The target was a bacterial nitrate reductase molybdenum cofactor assembly chaperone.

Target sequence: MNRTRQLFESLAILLSYPKGEIGVVAGQAIAALEGECPEIADRLQEFALTIGRLPLSEREELFTRTFDINPLCCQEVGWQIFGECYDRGGFLVEMRGLLRDRGVTESGELPDHLTHLLALFPRLDDAEAWKLGKDRMVPAIEKMLEGFKDDVNPYRDLLDVVRIVTLKTHLPEGAEHEEADHVR

Starting nanobody, numbered sequentially like the target: QVQLQESGGGLVQAGGSLRLSCAASGTTSRILEMGWYRQAPGKEREFVAAIRRGGRTNYADSVKGRFTISRDNAKNTVYLQMNSLKPEDTAVYYCAVTVLLLSVKYLKQYWGQGTQVTVSS

Folding the sequences together gives this model.
């Protein structure tokens, strides 16, 4: 498994409902970033330390409060982009097709769930990945981030790490200048 | 392997003070955070305080203003100054350190054996 695929699969697990210790998954993700993107590896480290202090029951409650109850932060990318609009149906069909065609096993989440798209992303060619990341994943994450009212929720840091690595992965040479216009 | 040596527990009257210490030794290639947790009988272990390598501290609401965490980086030792102790602070206090083990790509937390703090009313 190449470093990019391991990174995105680790991030998908960190954004999934907590099941136990995160030391292996967090360590893998941090190590993957430290050689290439040390500034964002430190951000992921902060997330991992903060979450690691919580017993599993409190991590489960935090996850549910962050993503499952609050529609502003739900991880369904199609919902963030399209809402209840008919166009989400088309996006769900498209994502299911890509997941099947690229060998990503669907979990119990809908096809447009961010964790599915994270697992899918490193399996796409550069043009496909750039379009999915730029037109769907990043705008959805930015809308989710607006739902965080302050800096105390550690999932804000994790989502910001995911946003940044999604933009940097498959980035065509010379495209870095476009990033500045998206910062509010 | 990281080994933790805790000290400083004991019996104290309400309103009193204790200072806990915990020295980390062994393979400590990158200690990211050192901290304290506690567990009262019949309750879940709870976070008390932590200090990160850069000096940033965090406290549980129940101890904020009464407890102070500090560290001596040269000795890999963390201290917990506990003032204005209450009977509800009675618990076993555990030292914990979090280490990034880069060779195996693992973020691991090590625990001490615990030291008893008893606050009589």
């Amino acid at each position: 498994m190449n470093r990019t695929r391991q990174l995105f699969e680790s991030l998908a697990i960190l954004l999934s409902y907590p099941k136990g210790e995160i030391g292996v998954v967090a360590g893998q993700a941090i190590a993957a970033l430290e050689g290439e993107c040390p500034e964002i590896a430190d951000r992921l480290q902060e997330f991992a330390l903060t979450i690691g202090r919580l017993p599993l029951s409190e991590r489960e409650e935090l996850f549910t409060r962050t993503f499952d109850i609050n529609p502003l932060c739900c991880q369904e990318v199609g919902w963030q982009i399209f809402g209840e609009c008919y166009d989400r149906g088309g996006f769900l069909v498209e994502m299911r097709g890509l997941l099947r065609d690229r060998g990503v096993t669907e979990s119990g989440e809908l096809p447009d769930h961010l964790t599915h798209l994270l697992a899918l992303f490193p399996r796409l060619d550069d043009a496909e990945a750039w379009k999915l990341g730029k037109d769907r994943m990043v705008p959805a994450i930015e809308k989710m981030l607006e739902g965080f009212k302050d800096d105390v929720n550690p999932y804000r840091d994790l989502l910001d790490v995911v946003r940044i690595v999604t933009l940097k992965t498959h980035l065509p040479e010379g495209a870095e200048h476009e990033e500045a216009d998206h910062v509010r | 392997q990281v080994q933790l040596q805790e000290s400083g527990g004991g019996l104290v009257q309400a309103g009193g003070s204790l200072r806990l210490s915990c020295a980390a030794s062994g393979t400590t290639s990158r200690i990211l955070e050192m901290g304290w947790y506690r567990q009262a009988p019949g309750k879940e272990r709870e976070f008390v305080a932590a200090i990160r390598r850069g000096g940033r501290t965090n406290y549980a609401d129940s101890v904020k203003g009464r407890f102070t965490i500090s560290r001596d980086n040269a000795k890999n030792t963390v201290y917990l100054q506990m003032n204005s102790l209450k009977p509800e602070d009675t618990a076993v206090y555990y030292c914990a350190v979090t280490v990034l083990l880069l060779s195996v790509k693992y973020l691991k937390q090590y625990w001490g054996q615990g030291t008893q703090v008893t606050v009589s009313s």

All structures, and every verdict that binding rose, fell or held steady, came from computation rather than measurement.

## Mutant 1: position 33

E33->L, in CDR1, reduced predicted binding relative to the starting design, the first incumbent. The glutamate had lain against target L49 and formed a salt bridge with target R53. The mutant could not be placed reliably, probably because leucine offered hydrophobic surface but nothing to balance the arginine's charge.

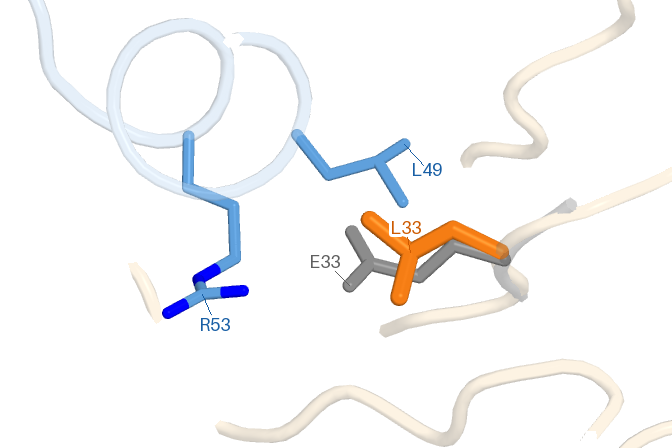
E33->L overlaid on the earlier pose near target L49 and R53, with the old side chain gray, the new one orange and target residues blue. These views use one predicted model apiece and draw its polar contacts as dashes; the text follows the consensus of the predictions, so the two can differ.

## Mutant 2: positions 52 and 58

R52->T + N58->Y, both in CDR2, left predicted binding essentially unchanged, and the incumbent stayed. Binder R52 had touched target L49, paired with E46 and hydrogen-bonded to T50, although it sat near the like charge of target R53. Threonine only grazed E46. Tyrosine kept the asparagine's contact with target R53 and added a hydrogen bond to E46, so gains and losses may have cancelled.

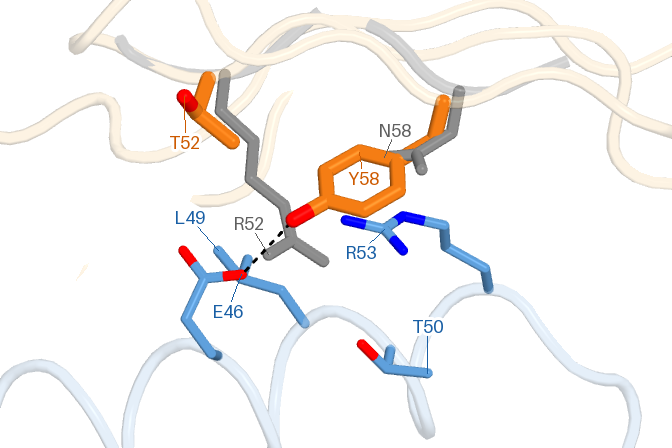
R52->T + N58->Y beside target E46, L49, T50 and R53.

## Mutant 3: position 106

With Y106->V, in CDR3, predicted binding improved greatly, and this mutant became the incumbent. Tyrosine had hydrogen-bonded to target E21 and rested on G23 and V24, whereas valine kept only the V24 contact. The contacts alone did not explain the gain, though a smaller side chain may have let the loop settle more easily against the helix.

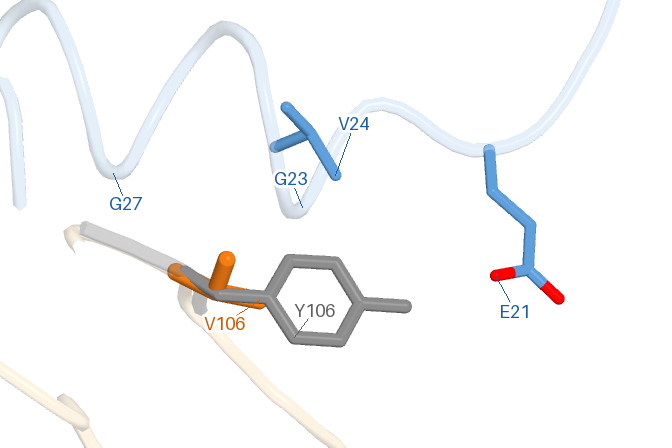
Y106->V near target E21, G23, V24 and G27.

## Mutant 4: position 107

Predicted binding was reduced by L107->I, in CDR3. Isoleucine preserved leucine's backbone hydrogen bond and contact with target G23, and also reached A26 and I30. Elsewhere, binder N58 lost touch with target R53. Branching next to the backbone may have shifted the nanobody enough to outweigh the added local packing.

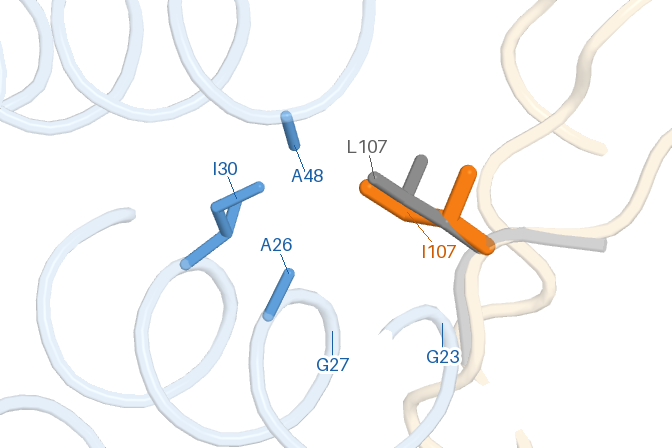
L107->I among target G23, A26 and I30.

## Mutant 5: positions 98, 105 and 106

The CDR3 combination T98->V + K105->P + V106->Y sharply reduced predicted binding and gave no trustworthy pose. In the incumbent, T98 touched target L49, V106 touched V24, and K105 lay along Q28 and A31, with a backbone hydrogen bond to Q28. Restoring tyrosine reversed the previous gain and was a plausible cause, but the other substitutions could have contributed.

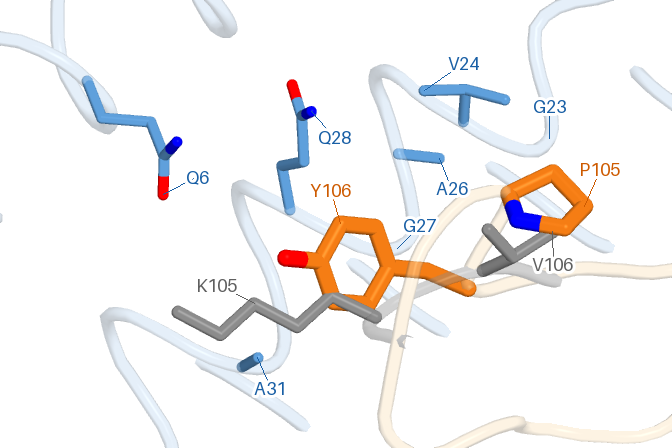
K105->P + V106->Y overlaid on the earlier pose near target V24, Q28 and A31.

## Mutant 6: position 107

L107->Y brought a large reduction in predicted binding, with no dependable binding geometry. Leucine had held its backbone close to target G23, and a long, rigid phenol was probably hard to accommodate so near the helix.

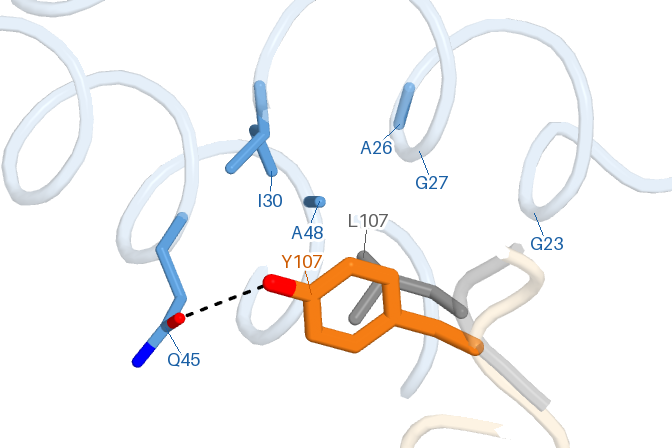
L107->Y near target G23, A26, I30 and A48.

## Mutant 7: position 107

For L107->G, predicted binding was greatly reduced and the pose was again uncertain. Glycine could in principle have kept the backbone bond to target G23, but it removed the hydrophobic side chain and added flexibility. Together with the isoleucine and tyrosine results, this suggested a site sensitive to both size and shape.

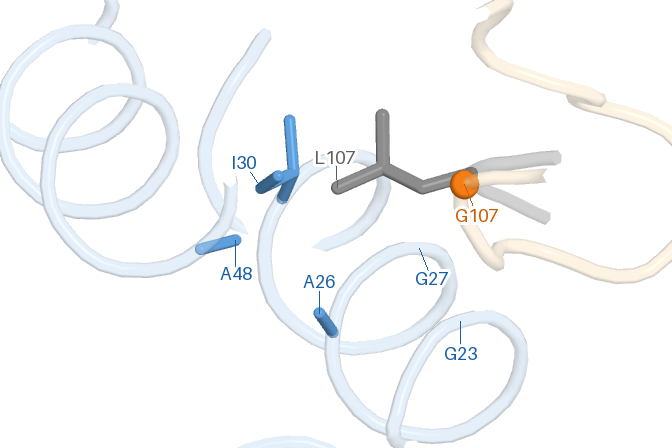
L107->G overlaid on the earlier pose near target G23, A26 and I30.

## Mutant 8: positions 32, 53 and 56

L32->I + R53->K + R56->S, spanning the binder's CDR1 and CDR2, reduced predicted binding. Isoleucine met target Q45 and L49 as leucine had, and neither residue at binder position 53 made a lasting contact. Serine gave up the salt bridge from R56 to target E46.

Elsewhere, binder K105 gained a hydrogen bond to target Q6, but binder R30 lost its salt bridge to target E34 and binder R52 its hydrogen bond to target T50. These polar losses may have mattered, though no single substitution could be blamed from this mutant.

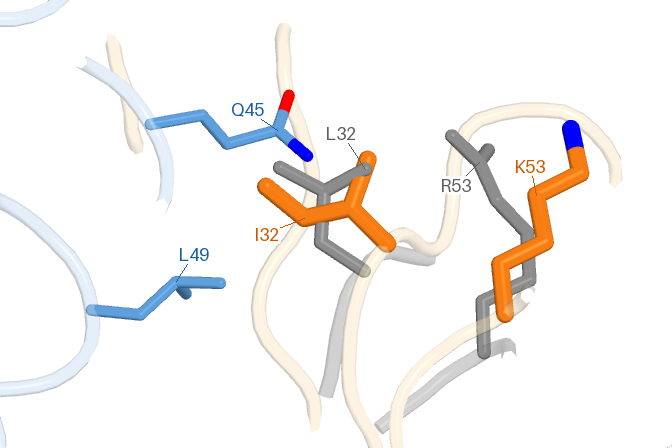
L32->I + R53->K, with target Q45 and L49.

## Mutant 9: positions 58, 98 and 107

Predicted binding was heavily reduced by N58->L + T98->R + L107->F. The original residues had touched target R53, L49 and G23, respectively, but the mutant had no credible placement. Phenylalanine may have crowded the helix, as suspected for tyrosine, and arginine brought bulk and charge to a hydrophobic contact. Their effects could not be separated.

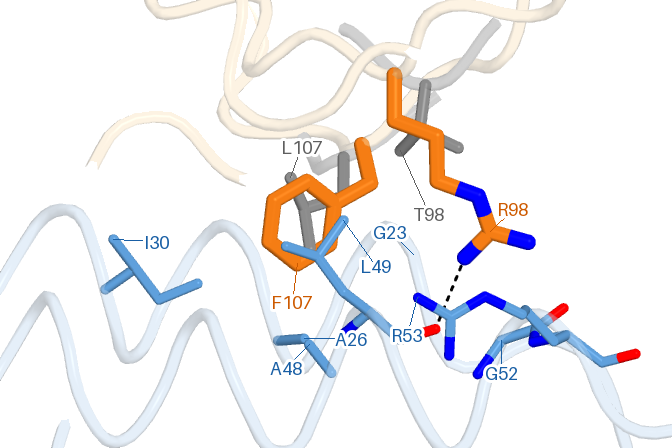
T98->R + L107->F near target G23, I30, L49 and R53.

## Mutant 10: positions 102 and 105

L102->N + K105->V, in CDR3, reduced predicted binding severely and left the pose unresolved. L102 had only brushed target E34, while K105 had engaged Q28 and A31. Valine's branching might have disturbed the backbone bond to Q28, or leucine might have supported the loop's shape.

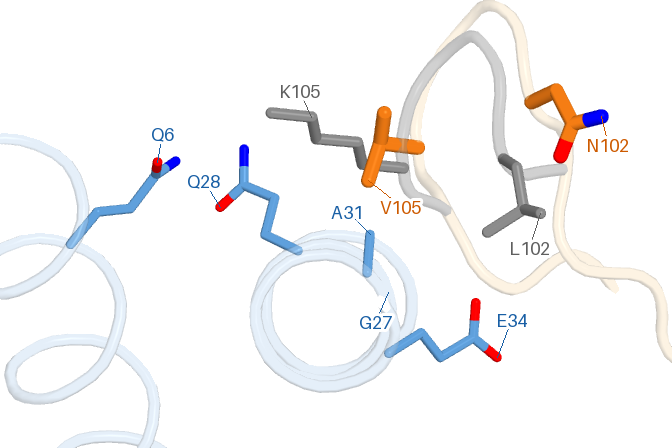
L102->N + K105->V near target Q28, A31 and E34.

## Mutant 11: position 32

On its own, L32->I reduced predicted binding. The contacts with target Q45 and L49 survived, binder Y37 reached target R53, and binder K105 bonded to target Q6. As in mutant 8, however, the links from binder R30 to target E34 and from binder R52 to target T50 disappeared. This substitution was therefore enough to produce those losses, perhaps by nudging the neighbouring loops.

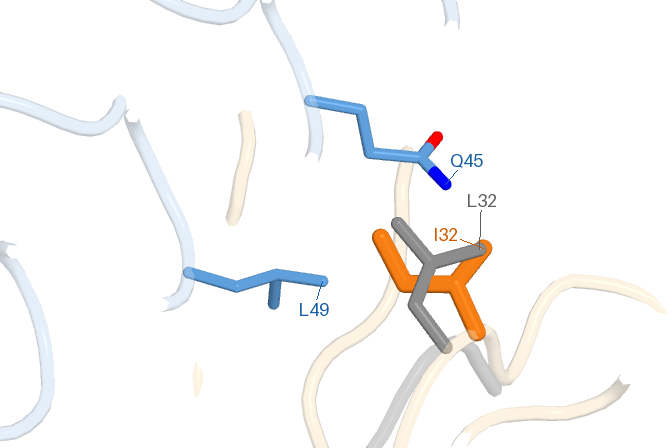
L32->I against target Q45 and L49.

## Mutant 12: positions 58 and 105

N58->Y + K105->P improved predicted binding and supplied the new incumbent. Tyrosine retained the contact with target R53, where an aromatic ring could favourably meet the positive charge. Proline lost the backbone hydrogen bond to target Q28 but lay against G27 as well as Q28 and A31. Binder V106 also reached target G23, while binder R56 lost its salt bridge to target E46.

A stiffer, more closely fitting CDR3 may have helped, although neither substitution was tested alone. Proline at 105 was evidently tolerable here, despite its presence in mutant 5.

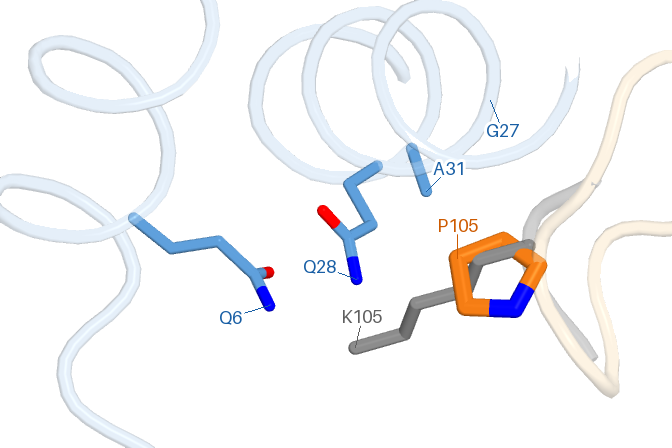
K105->P beside target G27, Q28 and A31.

## Mutant 13: position 100

After L100->A, in CDR3, predicted binding was much reduced and no reliable complex emerged. Leucine had rested against target I30, and alanine's methyl group was probably too short to maintain that hydrophobic contact.

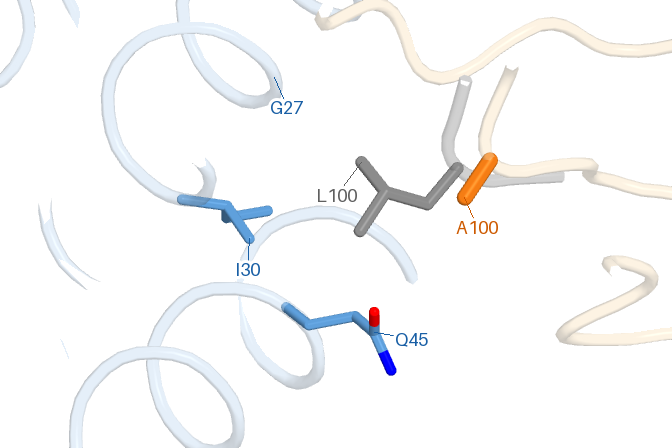
L100->A near target G27, I30 and Q45.

## Mutant 14: positions 32, 52 and 105

L32->T + R52->M + P105->M markedly reduced predicted binding, without a convincing pose. Threonine offered less hydrophobic surface to target Q45 and L49. Methionine at 52 could not reproduce the salt bridge to target E46, and at 105 it replaced a rigid ring beside target G27, Q28 and A31. Any of these could have contributed.

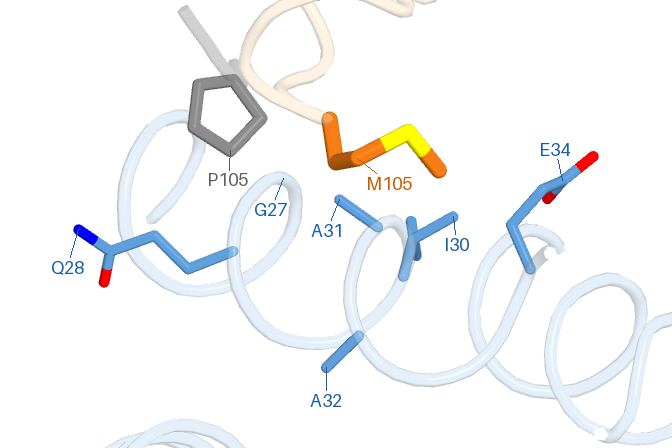
P105->M overlaid on the earlier pose near target G27, Q28 and A31.

## Mutant 15: positions 58, 102 and 105

With Y58->F + L102->Q + P105->L, predicted binding was strongly reduced. Phenylalanine still met target R53, but glutamine lost L102's contact with target A31. Leucine at 105 kept A31 and recovered the backbone bond to target Q28, yet no longer nestled against G27 and Q28. Binder L100 left target I30, while binder R56 regained its salt bridge to target E46. The pattern suggested that close CDR3 packing mattered more than the recovered polar bonds.

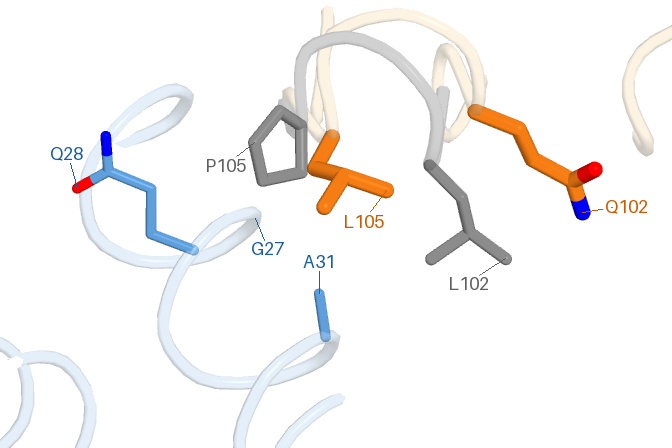
L102->Q + P105->L near target G27, Q28 and A31.

## Mutant 16: positions 53, 100 and 106

R53->S + L100->F + V106->E improved predicted binding, and the mutant replaced the incumbent. Phenylalanine kept the contact with target I30 and extended to G27, where the lack of a side chain plausibly left room for a ring. Glutamate touched target G23 and V24, as valine had. Binder position 53 still made no stable contact, and binder L102 lost target A31. Fuller packing at 100 fitted the earlier alanine result, but the gain belonged to the combination.

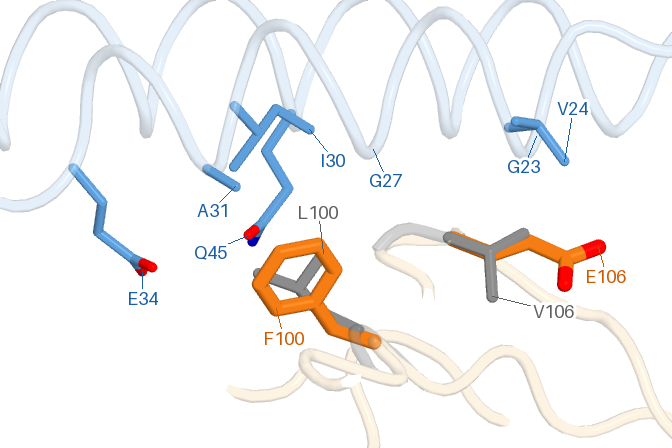
L100->F + V106->E near target G23, V24, G27 and I30.

## The best design and the target's preferences

Mutant 16 was the best overall, with predicted binding greatly improved over the start. It carried R53->S + N58->Y + L100->F + K105->P + Y106->E and had a confidently modelled interface.

Final sequence: QVQLQESGGGLVQAGGSLRLSCAASGTTSRILEMGWYRQAPGKEREFVAAIRSGGRTYYADSVKGRFTISRDNAKNTVYLQMNSLKPEDTAVYYCAVTVFLLSVPELKQYWGQGTQVTVSS

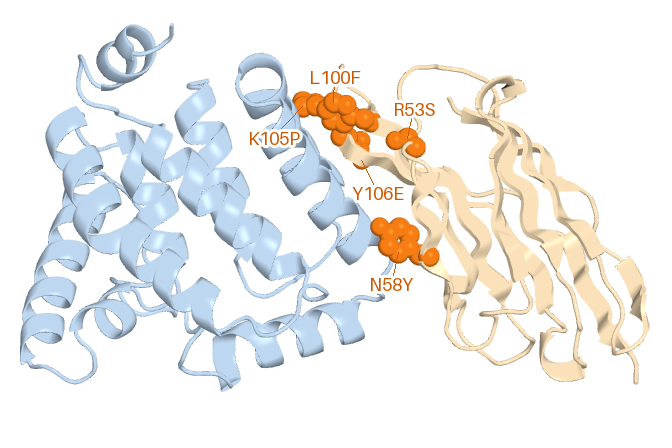
The final complex, with the target pale blue, the binder pale orange and side chains that differ from the start as orange spheres.

Along the target helix from G23 to E34, the predictions favored a close-fitting CDR3. They called for a substantial hydrophobic side chain at binder position 100, against target I30, and for leucine at 107, with its backbone bonded to target G23. Proline at 105 featured in the best combinations, as did valine or glutamate at 106. Binder R30 added a salt bridge to target E34.

Along the target helix from Q45 to R53, the favored design surrounded L49 with binder L32, E33, R52 and T98. Binder E33 balanced target R53, which also met binder F47 and Y58. Binder R52 engaged target E46 and T50, although it could be exchanged without predicted loss when tyrosine arrived at 58.

The predictions argued against leucine at binder position 33, isoleucine at 32, alanine at 100, tyrosine at 106 and every replacement tried at 107. Overall, they favored well-fitted side chains and a preserved charge pair with target R53 over simply adding hydrogen bonds or contacts.